Minibinder substitutions against a putative phosphatase

The target was a putative phosphatase from Enterobacteriaceae.

Target sequence: MKKKILLLDLCGSLVKENTTFAFLERFDYVRRKSLIFISLYLIYKFTKFDLLRRWAIAKLKGVPKTILRKQAKIFVKECHYNDAVLNLIEKEDFDEIYIVSATLDFIAEEFYSELNYNGFYATCLDYLDSVATGKIKVDLLNNKENIINIISDVNKSFTMISDNFGDLNMMKKCDVAIAVANNKKAVVYWVRNGIEKIIKV

Starting minibinder sequence: NLEEDLNEFQQQFSRKHFGPGSFENGDYDDNSSDSDSELAVRFAAPASEVSLEERVERFPEALRIISAGFREFLAEKRRQ

Backbone model:
Amino acid sequence: MKKKILLLDLCGSLVKENTTFAFLERFDYVRRKSLIFISLYLIYKFTKFDLLRRWAIAKLKGVPKTILRKQAKIFVKECHYNDAVLNLIEKEDFDEIYIVSATLDFIAEEFYSELNYNGFYATCLDYLDSVATGKIKVDLLNNKENIINIISDVNKSFTMISDNFGDLNMMKKCDVAIAVANNKKAVVYWVRNGIEKIIKV
Amino acid sequence: NLEEDLNEFQQQFSRKHFGPGSFENGDYDDNSSDSDSELAVRFAAPASEVSLEERVERFPEALRIISAGFREFLAEKRRQ
């Protein structure tokens, strides 16, 4: 009898927000309408060079983790959850649920705690004496494939839920793949790539 | 006011080049492009499929396109 394990994407899947930037804007670490933010955003869209996210995370330099956790506790309750995803999770009765997201460690941790899930994999920030240095220690952005090495267990069945096209390879290595889509072109992408189960949000 | 103009520019530019409903967030791959533009097709690939070398090589073209778009936006604002 196999354990049913869910690997759950956070941003755009469980919740509607991009939690990294929504958090940073919510607590005034960044402004999305600023010249710098807009410039780095457009550069990322064309080049895929990750200048925007690194610049934004650098704004956390000097902030104690205790403050970040308090802010994240507020933020998690303000997020907009996709009910279709929550309803599927309740119906399927998974044995274990893990958040897998490029969001920041302290944000993922508060989602994990609030929802009473089994664990999380997230981008780990660098801390010195429990104060954020503004640098990334372990980056999970477009680098979730390392988690695949822990999925190889004949006694476990893995389901992955994600809205991110960059997760396709990981989803295909799971026993069940479920896409989340909020537009027709996303649905076409998933169907074209062999993903049969799609939650429309 | 400058921030409102910059936001308007970003939204118009993004809609033109990346399609309606493009996200401001950038850190996660675009889920789709609704635009038929040559640029939207070229840059639709997820970040995981773009090598570091190609990301660096894209900078000059990206800067030229963004600069041209901004100049056109300013010219249009002056005509109004």

All structures and binding effects described here were predicted computationally, and none was measured in an experiment.

The first candidate was G26M/D27W/N31L/P46T, all in binder loops. Gly26 had no stable partner, Asp27 grazed target Asn18, and Asn31 and Pro46 rested on target Phe165. In a word, predicted binding was worse, so the starting design remained the incumbent. Met26 reached target Arg32, Phe37 and Tyr41, and Leu31 and Thr46 stayed on Phe165, but Trp27 found no lasting contact. Losses elsewhere, including binder Ala47 on target Lys48, may have outweighed the gains.

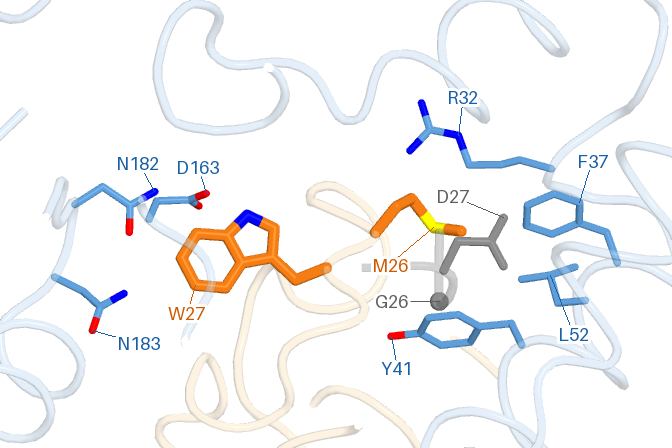
D27W and G26M near target Arg32, Phe37 and Tyr41, with the old binder overlaid on the new pose (old side chains gray, new ones orange, target residues blue). Dashes in these pictures mark polar contacts in a single prediction; the discussion ignores those that don't recur across predictions.

Next came Q11L/D27N/N31S. Gln11, in the binder's first helix, had no regular contact, while in the loop Asp27 brushed target Asn18 and Asn31 lay against target Phe165. Our calculations indicated that the set strongly favored complex formation, and it became the incumbent. Leu11 packed against target Ile38, Ser31 kept Phe165 and added hydrogen bonds to target Asp163, and Asn27 made only glancing contacts. Hydrophobic burial and new polar anchoring probably both helped, though neither was tested alone.

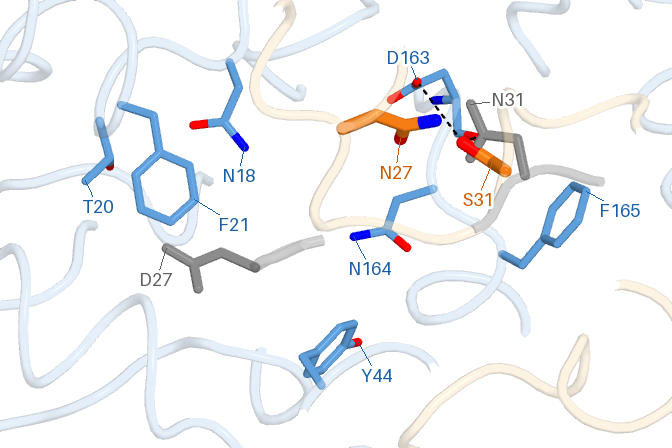
N31S and D27N with target Asn18, Asp163, Asn164 and Phe165.

F23E replaced a binder loop ring that sat against target Arg32, Ile38 and Tyr41. When binding was modelled, the result was a loss relative to the incumbent. Glu23 held no steady contact, probably because a carboxylate was a poor substitute for a ring on this largely nonpolar surface.

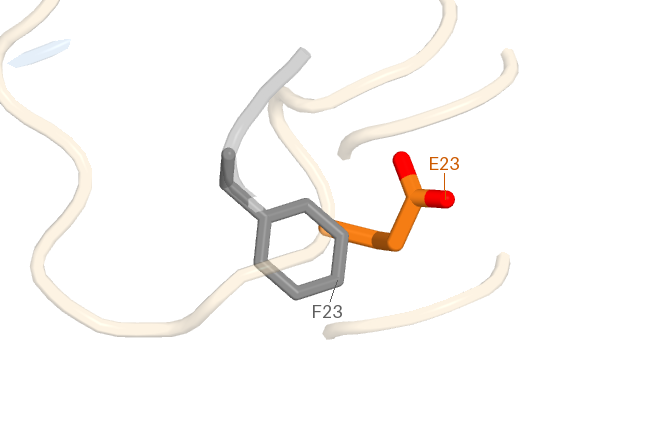
F23E, with the old binder overlaid on the new pose and no target residue near enough to draw.

S22D/D29N/A45G/R58K changed three binder loop positions and one in the third helix. Ser22 hydrogen-bonded to target Tyr41, Asp29 touched target Asn164, and the Ala45 backbone bonded to target Lys48. Arg58 bonded to the backbone of target Phe46 and lay along Thr47. We would expect this variant to bind far more weakly than the incumbent. It could not be placed reliably on the target. Lysine may have failed to reproduce arginine's hydrogen bond, but no substitution could be singled out.

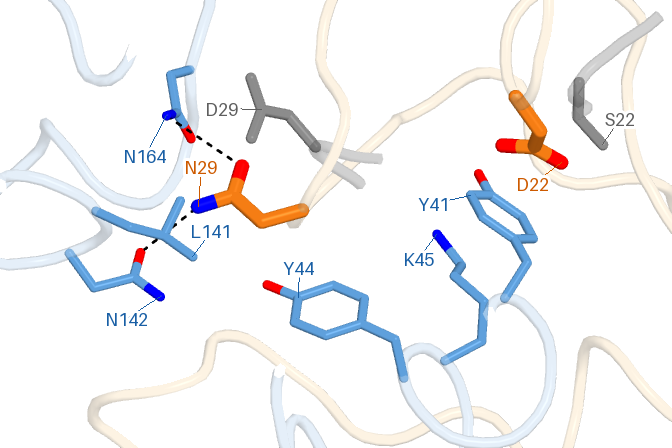
D29N and S22D with target Tyr41, Tyr44, Lys45 and Asn164.

In E3D/F13I/L39F, the binder's first helix gave up Glu3, which touched target Leu35, and Phe13, which covered target Leu42 and Phe46. Leu39, in its second helix, also met Phe46. The predicted effect was to reduce binding sharply. The pose shifted: Asp3 paired with target Arg31, Ile13 kept only Leu42, and Phe39 lay on target Arg32 and Phe37. Disturbed packing around Phe46 was a plausible cause.

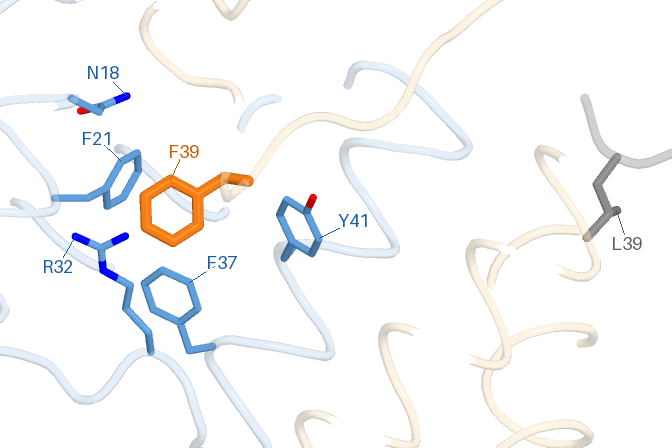
L39F near target Arg32, Phe37 and Tyr41, with the old binder overlaid on the new pose.

R58F altered only the binder arginine that lay on target Thr47 and bonded to the Phe46 backbone. The prediction classed it as strongly affinity-reducing. No dependable bound arrangement emerged. A phenyl ring cannot donate a hydrogen bond to a carbonyl, which suggested that this bond helped locate the third helix.

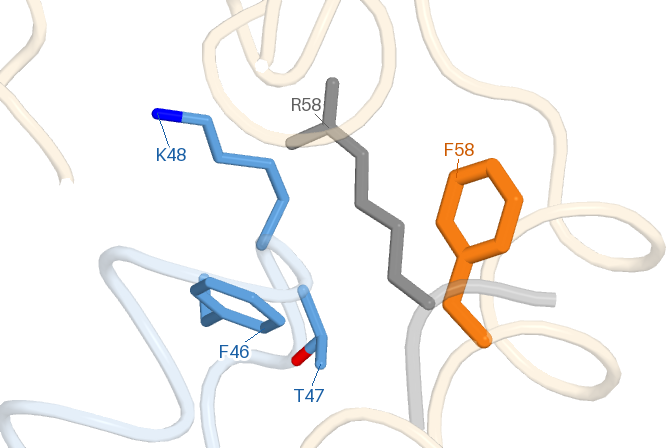
R58F with target Phe46, Thr47 and Lys48.

Q10L fell in the binder's first helix, where Gln10 touched target Ile38, Ser39 and Leu42 and hydrogen-bonded to Ser39 and the Leu35 backbone. The one-word verdict on predicted binding was better, and Leu10 was carried forward. It kept the same packing partners without the hydrogen bonds. On this mostly aliphatic face, burying leucine probably cost less than stripping water from an amide.

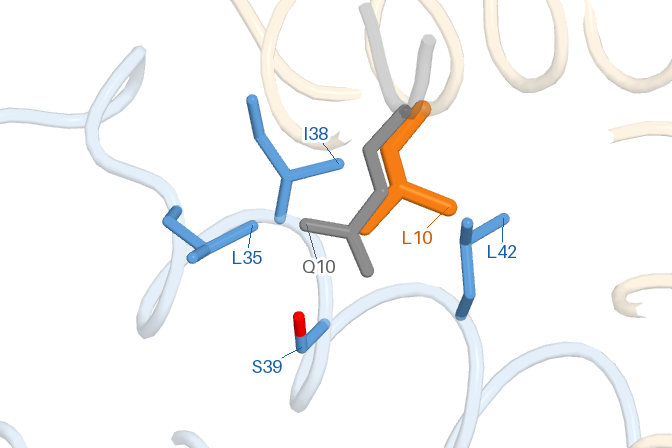
Q10L with target Leu35, Ile38, Ser39 and Leu42.

F59R exchanged a ring in the binder's third helix that contacted target Ile43, Thr47 and Phe49. Calculations indicated that it was about neutral toward complex formation, and the incumbent kept Phe59. Arg59 retained only Phe49, and the contacts did not explain why that cost so little.

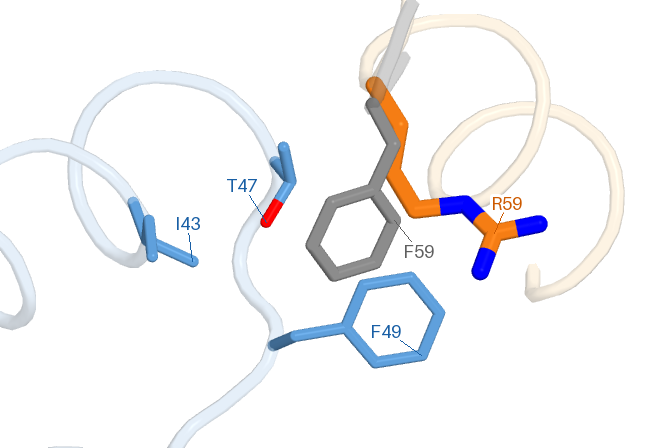
F59R with target Ile43, Thr47 and Phe49.

S22M removed the binder loop hydroxyl that bonded to target Tyr41. Modelled binding came out roughly at parity with the incumbent, so Ser22 stayed. Met22 spread over target Phe21, Phe37 and Tyr41, while binder Glu24 lost its salt bridge to target Lys33. The added packing and the lost polar contacts may have cancelled.

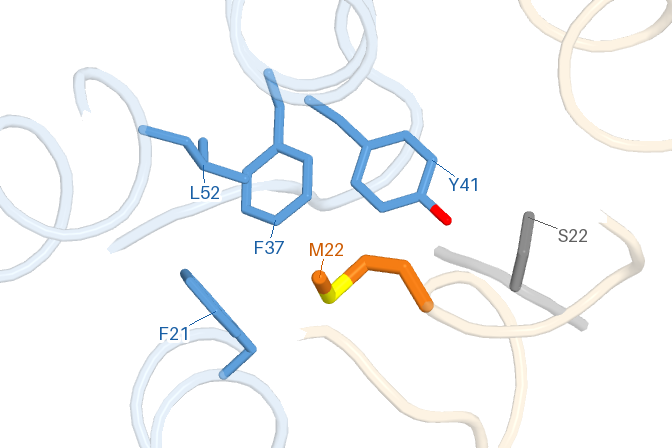
S22M near target Phe21, Phe37 and Tyr41, with the old binder overlaid on the new pose.

The next candidate was F18Y/D29Y/S35T/A62M. Binder Phe18, in the first helix, touched target Leu42, Lys45 and Phe46, and Ala62, in the third, also met Phe46. In the loop, Asp29 lay on target Asn164 near the like charge of Asp163, and the Ser35 backbone bonded to target Lys185. Binding was expected to be stronger than the incumbent's, and all four substitutions were adopted.

Tyr29 settled against target Phe21, Tyr44 and Asp50, hydrogen-bonding to Asp50 and the Arg53 backbone. Its binder neighbor Tyr28 gained target Arg32, Phe37 and Tyr41. Met62 extended to target Ile43, Tyr18 traded Phe46 for Tyr41, and Thr35 only skimmed Lys185. Replacing a repelled charge with a well-seated ring was a likely contributor, although it was not isolated.

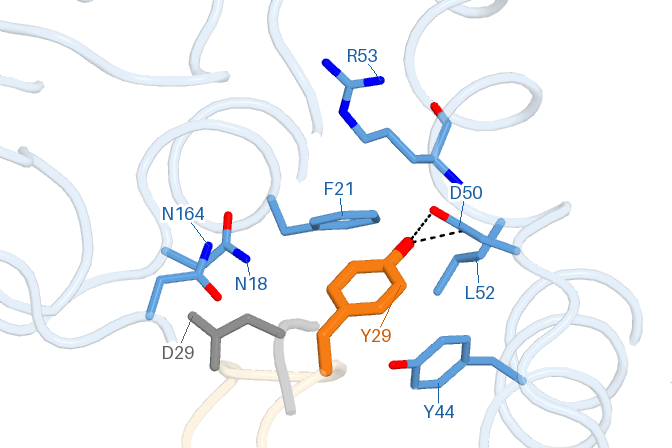
D29Y with target Phe21, Tyr44, Asp50 and Arg53.

Y18Q/Y28F/A47W followed. Binder Tyr18 lay on target Tyr41, Leu42 and Lys45, and loop residue Ala47 on target Lys48. Binder Tyr28 contacted target Phe21, Phe37 and Tyr41 and hydrogen-bonded to Glu25 and Arg32. What the set did to computed binding was reduce it greatly. Gln18 kept only Tyr41, and Phe28 lost the tyrosine's hydrogen bonds and moved toward target Lys45 and Leu52. A new bond from Trp47 to target Asn142 apparently could not offset the missing ring and hydroxyl.

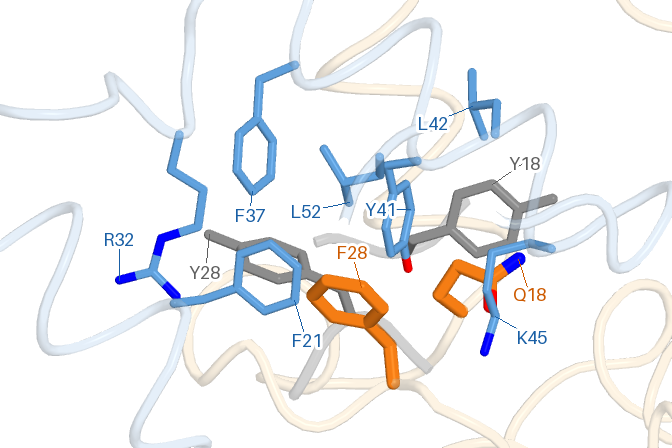
Y28F and Y18Q with target Phe21, Arg32, Tyr41, Leu42 and Lys45.

L10K/F23N/R58N involved binder Leu10, on target Ile38 and Leu42; Phe23, on target Arg32, Ile38 and Tyr41; and Arg58, on target Phe46 and Thr47. It was classified as severely reducing predicted affinity. No trustworthy complex was obtained. Polar groups in two hydrophobic sites and a shorter side chain at position 58 could each have contributed.

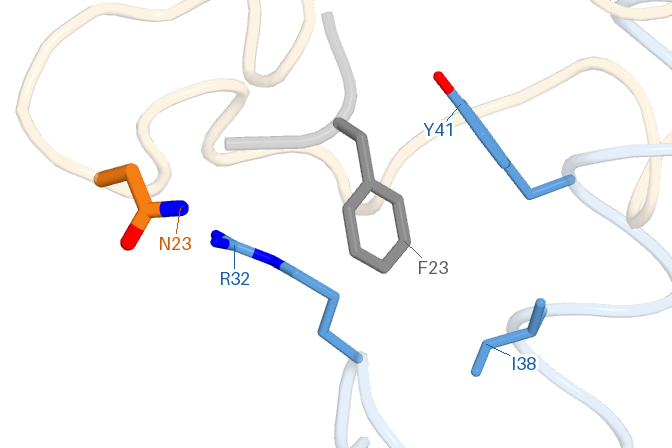
F23N near target Arg32, Ile38 and Tyr41, with the variant overlaid on the earlier design's pose.

In E49K/M62W/I66A, binder loop residue Glu49 had only grazed target Tyr189. In the third helix, Met62 touched target Ile43 and Phe46, and Ile66 touched Phe46. Summed up in a word, the prediction was worse. Lys49 remained peripheral and Trp62 added target Leu42, but Ala66 lost contact and binder Phe13 came off Phe46. Thinner coverage of that target ring may have been responsible.

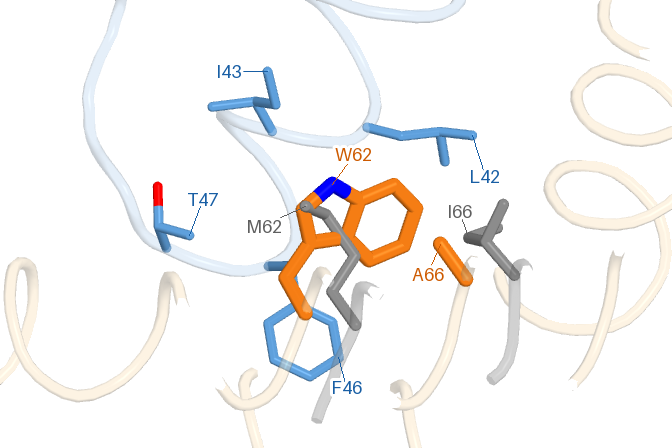
M62W and I66A with target Leu42, Ile43, Phe46 and Thr47.

Y28G/E49Y/R55E changed binder Tyr28, seated among target Phe21, Phe37 and Tyr41, and Glu49, at the edge of target Tyr189. It also changed Arg55 in the third helix, which ran along target Thr47, Lys48 and Phe49 and bonded to the Lys48 backbone. Our calculations indicated that the combination heavily disfavored complex formation. The binder had no well-defined position. Removing the ring and reversing the arginine's charge were likelier causes than the peripheral change.

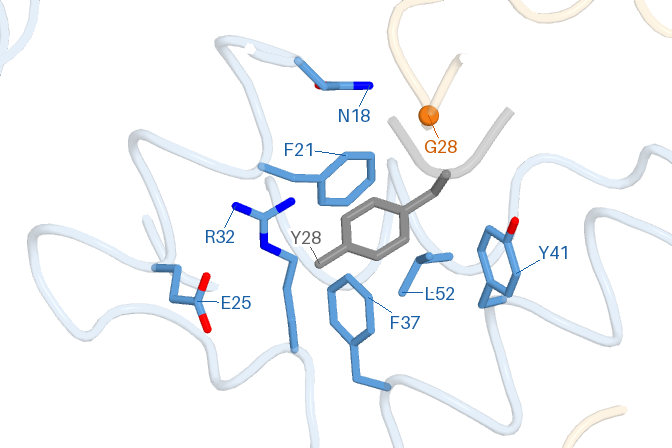
Y28G with target Phe21, Glu25, Arg32, Phe37 and Tyr41.

I66Y enlarged a side chain of the binder's third helix that rested on target Phe46. Examined in the model, binding showed a loss against the incumbent. Tyr66 kept Phe46 and added packing and a hydrogen bond at target Leu42, yet binder Phe13 and Leu39 both left Phe46. The larger residue may have crowded out its neighbors.

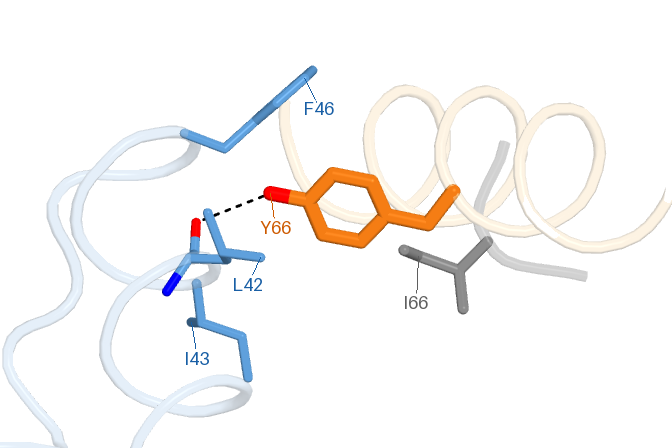
I66Y with target Leu42, Ile43 and Phe46.

D36V/A45I/R58I put branched hydrophobic residues at three binder positions. Asp36, in a loop, formed a salt bridge with target Lys185, the Ala45 backbone bonded to target Lys48, and Arg58 bonded to the target's Phe46 backbone. Expected binding was far weaker than the incumbent's. The model settled on no reliable complex, as with every replacement of Arg58, although the other two changes may have added to the damage.

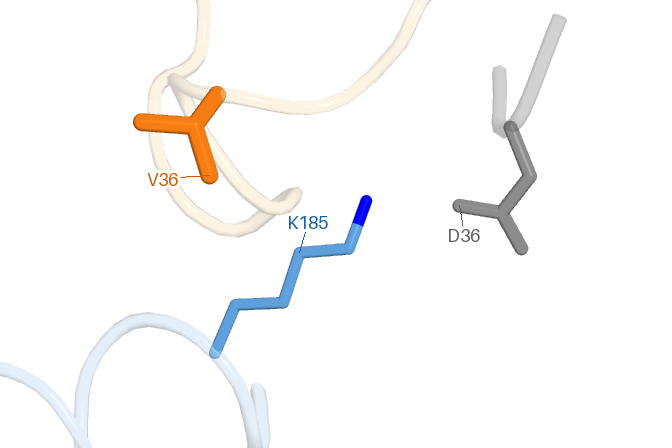
D36V beside target Lys185, with the variant overlaid on the earlier design's pose.

F13L/Y29G/F43N replaced three binder aromatics. Phe13 covered target Leu42 and Phe46, Tyr29 sat against target Phe21, Tyr44 and Asp50, and Phe43, in the second helix, met Phe46. The computed effect on binding was a reduction. Leu13 scarcely reached Leu42, and Gly29 and Asn43 contacted target Lys45. Binder Tyr28 picked up several former partners of Tyr29, perhaps cushioning the loss of aromatic packing, but gave up its bond to target Arg32.

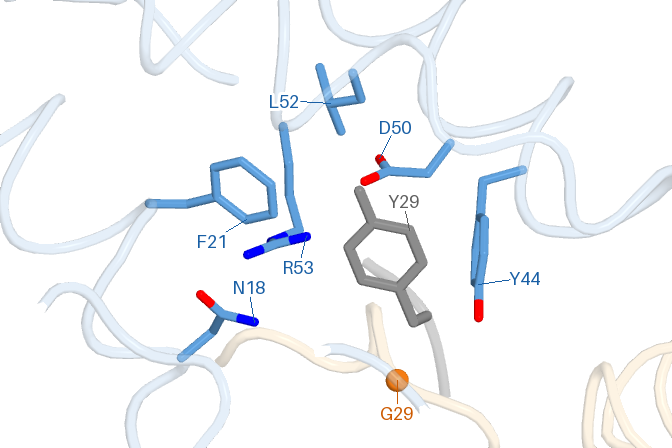
Y29G with target Phe21, Tyr44, Asp50 and Arg53.

D30A trimmed a binder loop aspartate that only brushed target Lys45. Its predicted classification was affinity-reducing. Ala30 had no stable contact, and binder Asp36 lost its salt bridge to target Lys185. Direct contacts explained little here, so Asp30 may have acted through loop shape or longer-range attraction to the target's lysines.

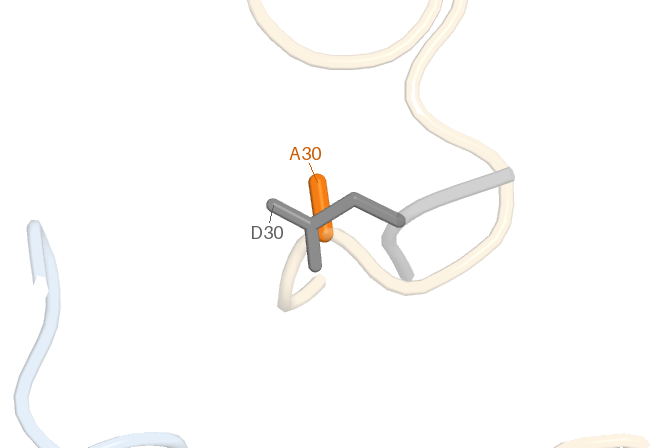
D30A, with no target residue near enough to draw.

The best design overall carried Q10L/Q11L/F18Y/D27N/D29Y/N31S/S35T/A62M. It was predicted to bind far better than the starting design, and its interface was modelled with confidence.

Final sequence: NLEEDLNEFLLQFSRKHYGPGSFENGNYYDSSSDTDSELAVRFAAPASEVSLEERVERFPEMLRIISAGFREFLAEKRRQ

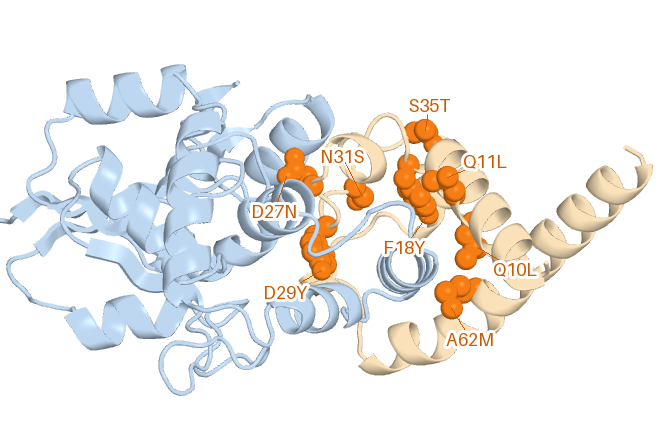
The whole final complex, with the target pale blue, the binder pale orange and side chains that differ from the start as orange spheres.

Taken together, the predictions favored a binder that wrapped the target's hydrophobic helix face, from Leu35 through Ile38 and Leu42 to Phe46. Leucine suited binder position 10, the only gain traced to a single substitution, while Leu11, Tyr18 and Met62 arrived within improved combinations. Target Phe46 was best surrounded by binder Phe13, Leu39, Phe43, Met62, Ile65 and Ile66, and candidates with either a smaller or a larger residue at 66 fared worse. Arginine at binder position 58, bonded to the target backbone, was the clearest requirement. Arg55 appeared to play a similar part, on less direct evidence.

In the binder's long loop, the predictions favored phenylalanine at 23 and tyrosines at 28 and 29, which combined ring packing with hydrogen bonds. They also favored keeping Asp30 and, less certainly, Asp36 opposite target Lys185. Positions 22 and 59 each tolerated a very different side chain. The changes to avoid were replacing the anchoring arginines, stripping the loop of its aromatics, and adding bulk that displaced existing packing around target Phe46.